Scientist: This site on the regulatory protein RecX from Hyphomicrobiales mixes leucines and alanines with charged side chains and a stretch of exposed backbone. How does a 72-residue minibinder cover the greasy parts while giving the polar groups partners to replace water?

The target sequence is: MTTSSRAQRKARPVTLTWLQRAALHYLERYASSSENLRRVLARKVERRLRERDEPLGEDEQAAARALVDAVVELALAGGYVDDARYAQAKVASLRRKGGSRRAIAARLHARGLDRETIGRALREHETQEAHSADGAGCEPDAERVAARAYARRRRLGPFRPVGRAERRDRDVAAMVRAGFGYEVAREAIDGERVEESGSITGLSPFRPGR

The starting binder is: MARIRQQLRVAEELDDLLMRNPDIDQETFEREFDRVFAGNPEVRRRFTPPFRRIFSVLIRIRNRRRRRRRRR

Structure prediction before any mutation:
Amino acid sequence: MTTSSRAQRKARPVTLTWLQRAALHYLERYASSSENLRRVLARKVERRLRERDEPLGEDEQAAARALVDAVVELALAGGYVDDARYAQAKVASLRRKGGSRRAIAARLHARGLDRETIGRALREHETQEAHSADGAGCEPDAERVAARAYARRRRLGPFRPVGRAERRDRDVAAMVRAGFGYEVAREAIDGERVEESGSITGLSPFRPGR
Amino acid sequence: MARIRQQLRVAEELDDLLMRNPDIDQETFEREFDRVFAGNPEVRRRFTPPFRRIFSVLIRIRNRRRRRRRRR
């Protein structure tokens, strides 16, 4: 009975203060969704619960796990986590890499963002692209821009060095597998290789913060 | 920085309150919670909803544990 006192003194409790410090330390170093923060904190709690010589009762473990949700809510209230802003940044990044709407939504959903947050971020990005086009009736939409970026990155269609016509149907199928609709995929594969028009922006315009 | 330190201080006070009062009822907790925030209305407004939800969860878990012990 008395032999466990040293182990109990060394057992580190799961407290609100400890978890909040862990969350703030993580968020100082990483941009995060609320779900990703929750997963990080849950792993820390599970590790601490597992390290005990004498396991806590089931209700005490449930209380410890409930503190994870509490700390995530505190981070949201404090503005240290913002799922909408996180989603907006991720949509912009994934679109530049040629992500289709469907592929982006699946990827962000896997990271714990809900459908409404993902949908809003996609719509806002599409609205920004439409206004940036700067010309009435002359505006490729965000999905078509991403499809061309995808084809270029994967050397499909007009970006193939050889065998473009021979591989045309396979390239369209690859685009559809990547989540693009058939019409968008066909346009990207059958279109011309038009990259850039005589701009000196070939110099890197902004290198940090991507 | 001041906001981070204040948030940590509030968490410490709430941890201390729960440790000193393992059977604290909701009315007593809310009274002490309001006392901690009394001089900081902006902080109070921002953090009151999440803290009340946290306490509500912790009290339910504690009460379920007391019921289980009585059955056994």
């Amino acid at each position: 009975m008395t032999t466990s006192s040293r182990a109990q003194r060394k057992a580190r409790p799961v407290t609100l203060t400890w978890l909040q410090r862990a969350a703030l330390h993580y968020l100082e170093r990483y941009a995060s969704s609320s779900e990703n923060l929750r997963r990080v904190l849950a792993r820390k709690v599970e590790r601490r619960l597992r390290e005990r010589d004498e396991p806590l009762g089931e209700d005490e473990q449930a209380a410890a796990r409930a503190l994870v949700d509490a700390v995530v809510e505190l981070a949201l209230a404090g503005g240290y986590v913002d799922d909408a802003r996180y989603a907006q940044a991720k949509v912009a990044s994934l679109r530049r890499k040629g992500g289709s709407r469907r592929a982006i939504a699946a990827r962000l959903h896997a990271r714990g963002l809900d459908r409404e947050t993902i949908g809003r971020a996609l719509r806002e990005h599409e609205t920004q692209e439409a206004h940036s086009a700067d010309g009435a009736g002359c505006e490729p939409d965000a999905e078509r821009v991403a499809a061309r970026a995808y084809a270029r990155r994967r050397r499909l269609g007009p970006f193939r060095p050889v065998g473009r016509a021979e591989r045309r149907d396979r390239d369209v199928a690859a685009m559809v597998r990547a989540g693009f609709g058939y019409e968008v995929a066909r346009e990207a594969i059958d279109g011309e290789r038009v990259e850039e028009s005589g701009s000196i922006t070939g110099l890197s315009p902004f290198r940090p913060g991507r | 920085m001041a906001r981070i330190r204040q948030q940590l201080r509030v968490a410490e006070e709430l941890d201390d309150l729960l440790m000193r009062n393992p059977d604290i009822d909701q009315e007593t907790f809310e009274r002490e919670f309001d006392r901690v925030f009394a001089g900081n209305p902006e902080v109070r407004r921002r953090f009151t909803p999440p803290f009340r939800r946290i306490f509500s969860v912790l009290i339910r878990i504690r009460n379920r544990r007391r019921r289980r012990r009585r059955r056994r």

Colleague: All structures and outcomes here come from computed predictions, not from measurements. In the starting model, the binder's first helix lies against target Leu16, Thr17, Gln20 and Arg21. Its third helix runs from target Gly78 past Leu74 and Leu67 to the acidic Asp59 and Glu60.

Scientist: What does Glu42→Gly + Arg65→Pro do to the binder?

Colleague: Glu42 sits in a loop with no lasting target contact, while Arg65, in the third helix, hydrogen-bonds to target Asp59 and forms a salt bridge with Glu60. Predicted affinity is higher, so this mutant becomes the parent sequence. Neither new residue holds on to the target, but the binder shifts, bringing Ile54 against target Leu16 and Leu58 against target Val14. The gain may come from that repositioning, though neither replacement can be credited alone.

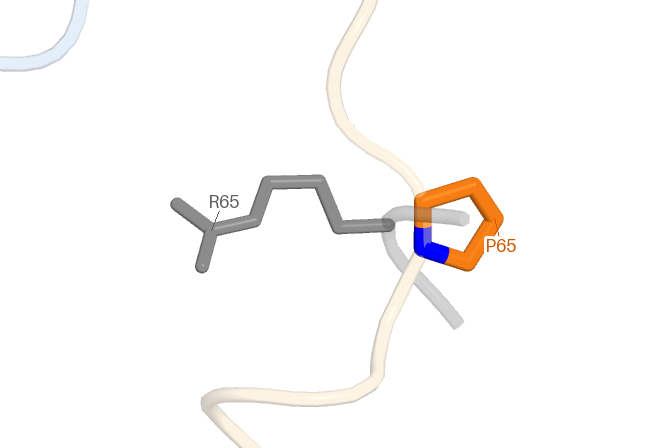
Arg65→Pro is shown with the old binder laid onto the new pose, the old side chain gray and the new one orange; target residues, blue in close-ups, are too distant to appear. The close-ups each come from a single predicted structure, whose polar contacts are dashed; the text counts only contacts that most of the models share.

Scientist: How about Asp15→Tyr + Phe51→Leu?

Colleague: Asp15, in the first helix, hydrogen-bonds to the backbone of target Leu16 and Thr17 and to the Thr17 side chain. Phe51, in the third, rests on target Leu16 and Leu74. The modelled interaction gets far weaker, and the parent sequence stays. The mutant has no reliable placement, but tyrosine probably cannot reproduce the hydrogen bonds of a compact carboxylate. Leu51 may contribute too.

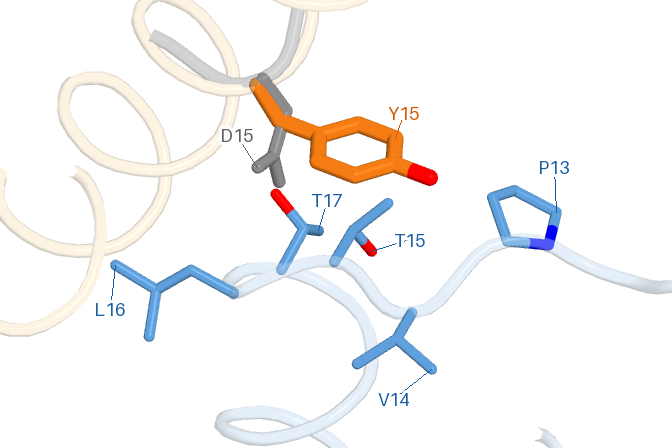
Asp15→Tyr is laid onto the earlier pose beside target Pro13, Val14, Thr15, Leu16 and Thr17.

Scientist: And Phe51→Val + Phe55→Gln?

Colleague: Both third-helix rings touch target Leu16, and Phe51 also reaches Leu74. Predicted affinity is much lower, so the pair is dropped. No dependable complex emerges. Removing both rings plausibly strips too much nonpolar cover from target Leu16.

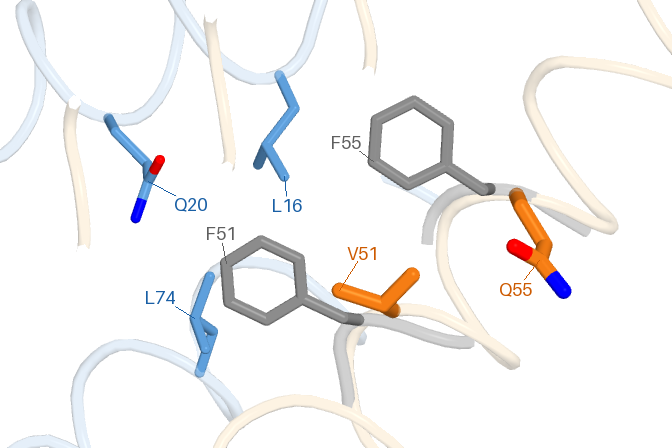
Phe51→Val + Phe55→Gln is overlaid on the earlier pose with target Leu16, Gln20 and Leu74.

Scientist: What happens with Pro50→Ala + Arg67→Tyr?

Colleague: In the third helix, Pro50 meets target Leu74, and Arg67 makes a salt bridge and a hydrogen bond with target Glu54. This mutant is set aside with a far weaker modelled interaction and an uncertain position. The lost charge pair or alanine's smaller surface could be responsible.

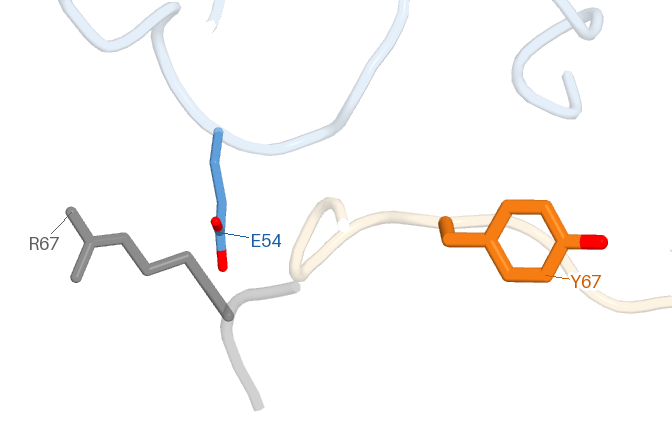
Arg67→Tyr is superimposed on the earlier pose near target Glu54.

Scientist: What about Ile4→Phe by itself?

Colleague: Ile4, early in the first helix, nestles against target Leu24 and Tyr80. Predicted affinity is far lower, and isoleucine stays. There is no trustworthy pose to inspect, but since both residues are hydrophobic, the ring's size or shape is the likely problem.

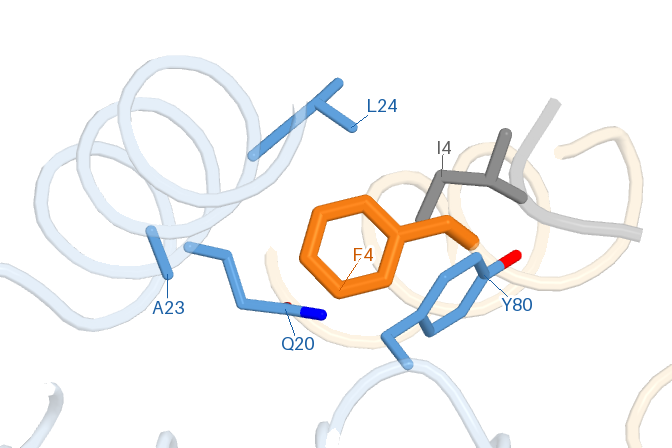
Ile4→Phe appears with target Gln20, Ala23, Leu24 and Tyr80.

Scientist: How does Asp15→Ser + Leu58→Met fare?

Colleague: Asp15 bonds to target Leu16 and Thr17, while Leu58, in the third helix, touches target Val14 and Leu67. The modelled interaction gets much weaker, leaving the parent sequence in place. The new contacts cannot be read with confidence. Serine may be too short, and lacks the charge that suits backbone amides at the start of a helix, though methionine could share the blame.

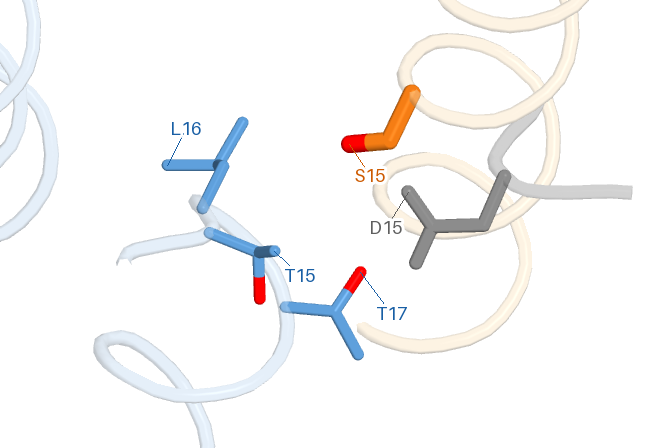
Asp15→Ser is drawn beside target Thr15, Leu16 and Thr17.

Scientist: And Gln7→Met + Ile54→Pro?

Colleague: Gln7, in the first helix, hydrogen-bonds to target Tyr80. Ile54, in the third, lies among target Leu16, Ala70, Val71 and Leu74. With far lower predicted affinity and no settled pose, this mutant goes no further. Proline lacks an amide hydrogen and may distort the helix in the middle of the interface, while methionine cannot keep glutamine's hydrogen bond.

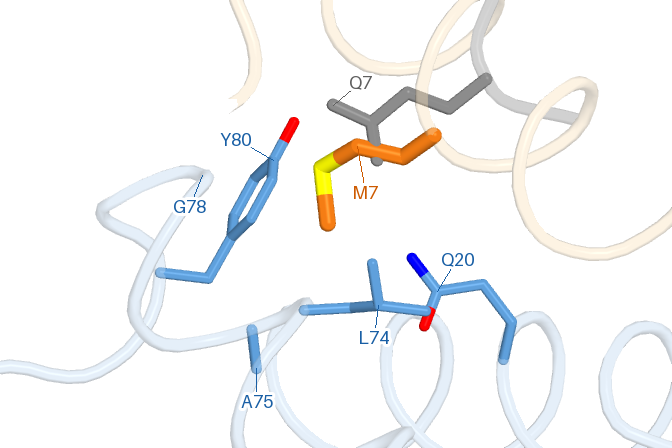
Gln7→Met is shown among target Gln20, Leu74, Ala75, Gly78 and Tyr80.

Scientist: What does Pro50→Ile do?

Colleague: Pro50 leans on target Leu74. The modelled interaction gets stronger, and Ile50 joins the parent sequence. It touches target Glu73 as well as Leu74, and the binder shifts, with Ile54 trading target Leu16 for Ala66. A larger aliphatic side chain probably fills this patch better, and removing proline may also steady the helix.

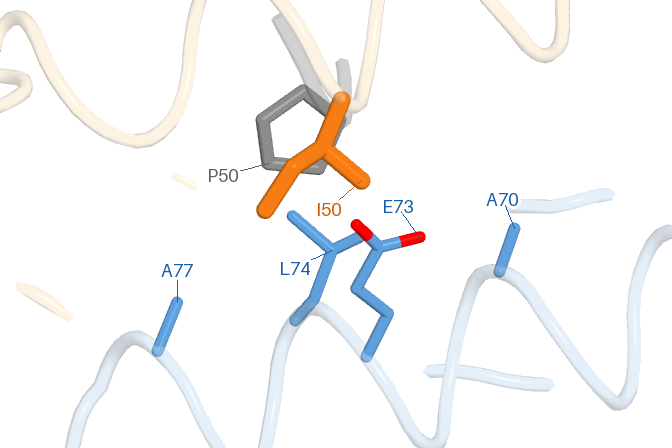
Pro50→Ile appears with target Ala70, Glu73, Leu74 and Ala77.

Scientist: What comes of Leu8→Phe + Arg71→Lys?

Colleague: Leu8, in the first helix, lies against target Gln20 and Arg21, whereas Arg71, in the tail, only grazes target Gly57. Predicted affinity is much lower, so neither is kept. Phe8 touches target Gln20 and Leu24, and Lys71 has no steady partner. The binder moves, losing Arg46's hydrogen bond to the backbone of target Ala77. The bulky ring seems a likelier cause than the mild tail replacement, but it is not tested alone.

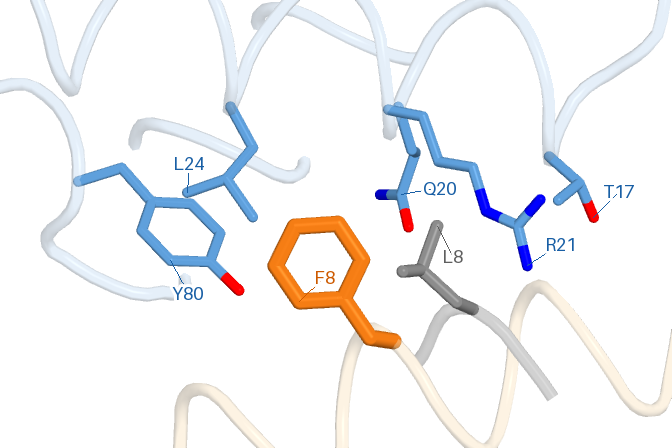
Leu8→Phe is drawn with target Thr17, Gln20, Arg21, Leu24 and Tyr80.

Scientist: How about Arg3→Met + Gln7→Tyr?

Colleague: Both first-helix residues now just brush target Tyr80, and Gln7 also skims Gln20 and Leu74. The modelled interaction gets weaker, and the parent sequence stands. Met3 remains peripheral. Tyr7 settles against target Tyr80, but Ile54 loses target Ala66 and Leu58 loses target Ala63. Other contacts form, so the cause is unclear, though the shifted binder may fit less well overall.

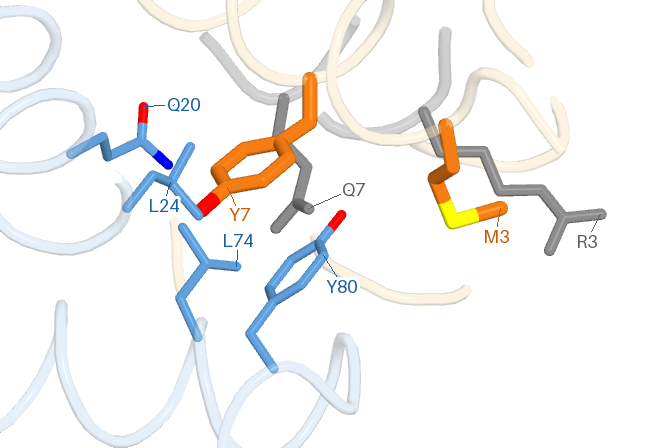
Arg3→Met + Gln7→Tyr is shown near target Gln20, Leu24, Leu74 and Tyr80.

Scientist: And Gln7→Asn alone?

Colleague: Gln7 has those same light contacts with target Gln20, Leu74 and Tyr80. Predicted affinity is lower, so glutamine remains. Asn7 only grazes target Gln20, and the third helix again loses contact with target Ala66 and Ala63. Glutamine's particular reach and shape may help seat the whole binder.

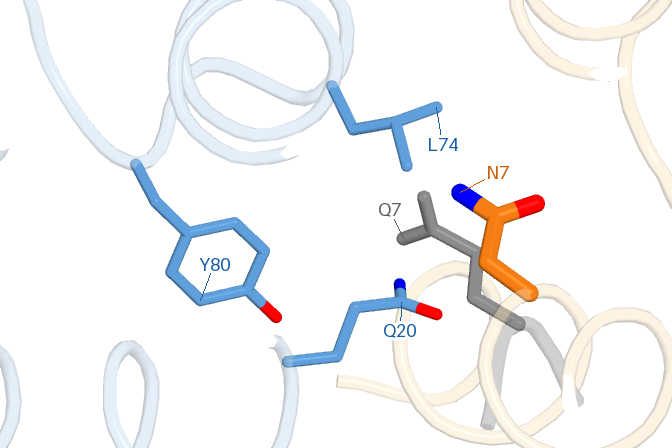
Gln7→Asn appears beside target Gln20, Leu74 and Tyr80.

Scientist: What does Phe51→Val do on its own?

Colleague: Phe51 spans target Leu16 and Leu74. Predicted affinity is about the same, and the parent sequence keeps phenylalanine. Val51 makes no lasting contact, but the binder shifts so that Leu14 reaches target Leu16 and Gln7 bonds to the backbone of target Leu74, which may compensate. The earlier loss with Val51 could therefore reflect Gln55, the removal of both rings, or the different parent sequence.

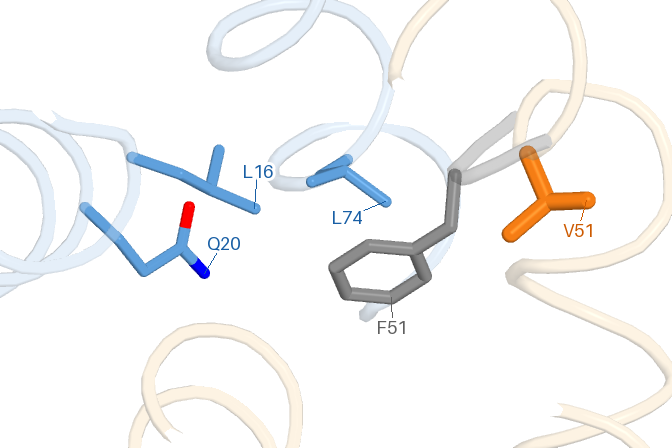
Phe51→Val is drawn with target Leu16, Gln20 and Leu74.

Scientist: What about Ile54→Leu + Pro65→Arg?

Colleague: Ile54 sits on target Ala66, Leu67 and Ala70, while Pro65 has no regular partner. The modelled interaction gets stronger, and both replacements are carried forward. Leu54 keeps those contacts and adds target Leu16. The restored Arg65 lies against target Asp59 and pairs with Glu60. Leucine's different branching and the recovered salt bridge could each help, and their shares cannot be separated.

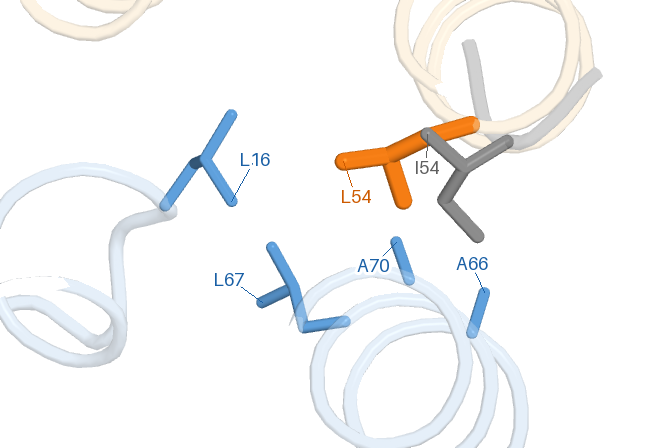
Ile54→Leu is shown among target Leu16, Ala66, Leu67 and Ala70.

Scientist: How does Asp15→Glu + Ile50→Phe fare?

Colleague: Asp15 still bonds to target Leu16 and Thr17, and Ile50 now covers target Ala70, Glu73 and Leu74. Far lower predicted affinity rules this mutant out, and its placement is unresolved. Glutamate keeps the charge, but its extra carbon may misalign the hydrogen bonds. The ring at position 50 might also be too large.

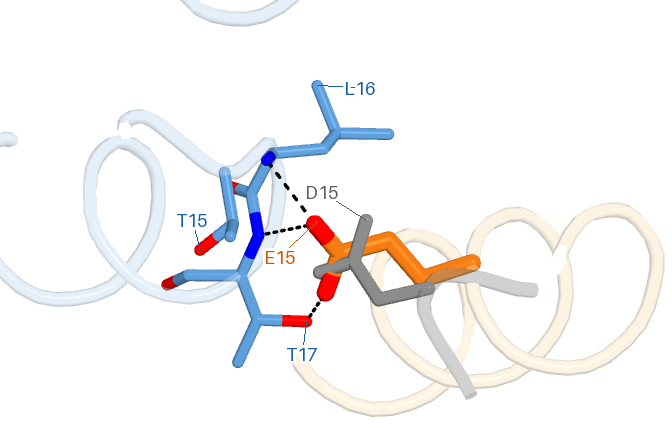
Asp15→Glu appears with target Thr15, Leu16 and Thr17.

Scientist: And Arg44→Ala?

Colleague: Arg44 is a loop residue without a steady target contact. The modelled interaction is essentially unchanged, and the replacement is not adopted. Ala44 has no steady contact either, which probably explains the indifference.

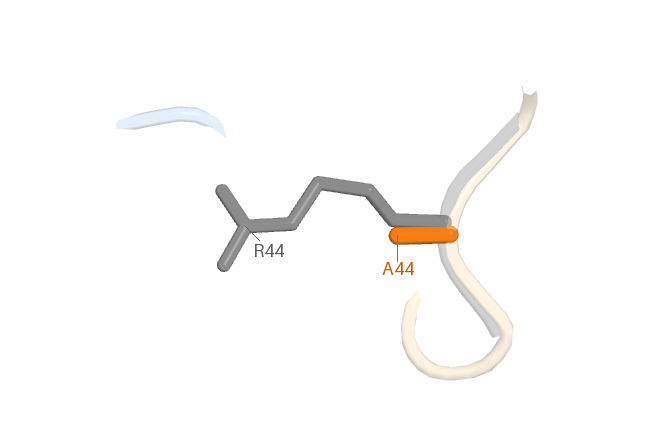
Arg44→Ala is shown with no target residue near enough to draw.

Scientist: What happens with Asp15→Glu + Phe47→Tyr?

Colleague: Asp15 holds target Leu16 and Thr17, while Phe47, in the third helix, rests on target Leu74, Ala77 and Gly78. Predicted affinity is far lower, with no credible pose, so the parent sequence stays. Glu15 is common to this loss and the one with Phe50, making it the main suspect, although tyrosine's hydroxyl may also suit this nonpolar patch poorly.

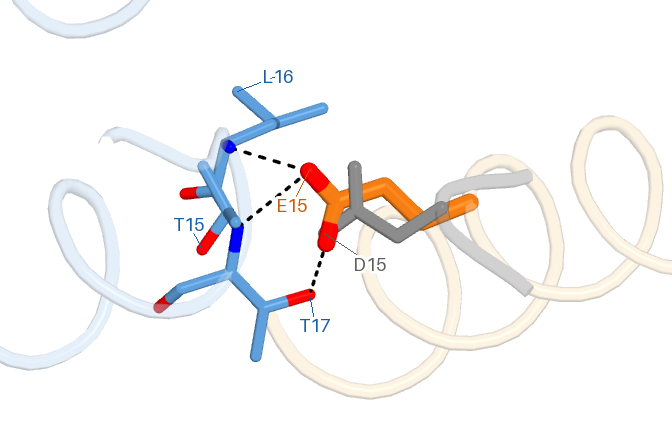
Asp15→Glu is drawn next to target Thr15, Leu16 and Thr17.

Scientist: Which design comes out best overall?

Colleague: The one carrying Glu42→Gly + Pro50→Ile + Ile54→Leu, with arginine back at position 65. Its predicted affinity is far higher than the starting binder's, and its interface is modelled with confidence.

Its sequence is: MARIRQQLRVAEELDDLLMRNPDIDQETFEREFDRVFAGNPGVRRRFTPIFRRLFSVLIRIRNRRRRRRRRR

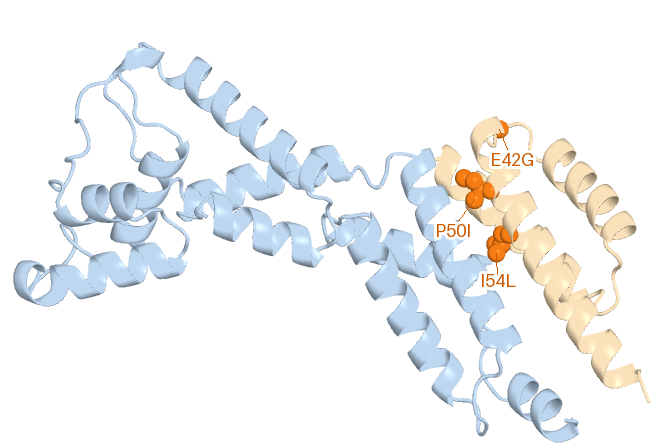
The final complex shows the target in pale blue and the binder in pale orange, with side chains that differ from the start as orange spheres.

Scientist: So what does this target want from a binder?

Colleague: The predictions favor a short carboxylate at binder position 15, facing the backbone of target Leu16 and Thr17. Every mutant lacking Asp15 fares far worse, although each has a second replacement. Along that helix they favor aliphatic Ile4 and Leu8 and glutamine at position 7, with Glu12 pairing with target Arg21.

On the third helix they favor a hydrophobic face, with Phe47, Ile50 and Leu54 covering the target from Ala66 to Gly78. Ile50 has the clearest support, while position 51 tolerates valine in a binder that has Ile50 and Phe55. Binder Arg53 pairs with target Glu73, and Arg64, Arg65 and Arg68 meet target Asp59 or Glu60, though their individual worth is untested.

The predictions argue against a ring at binder position 4 or a shorter amide at 7. Less certainly, because the replacements come in pairs, they discourage a ring at 8, proline at 54, and giving up both rings over target Leu16.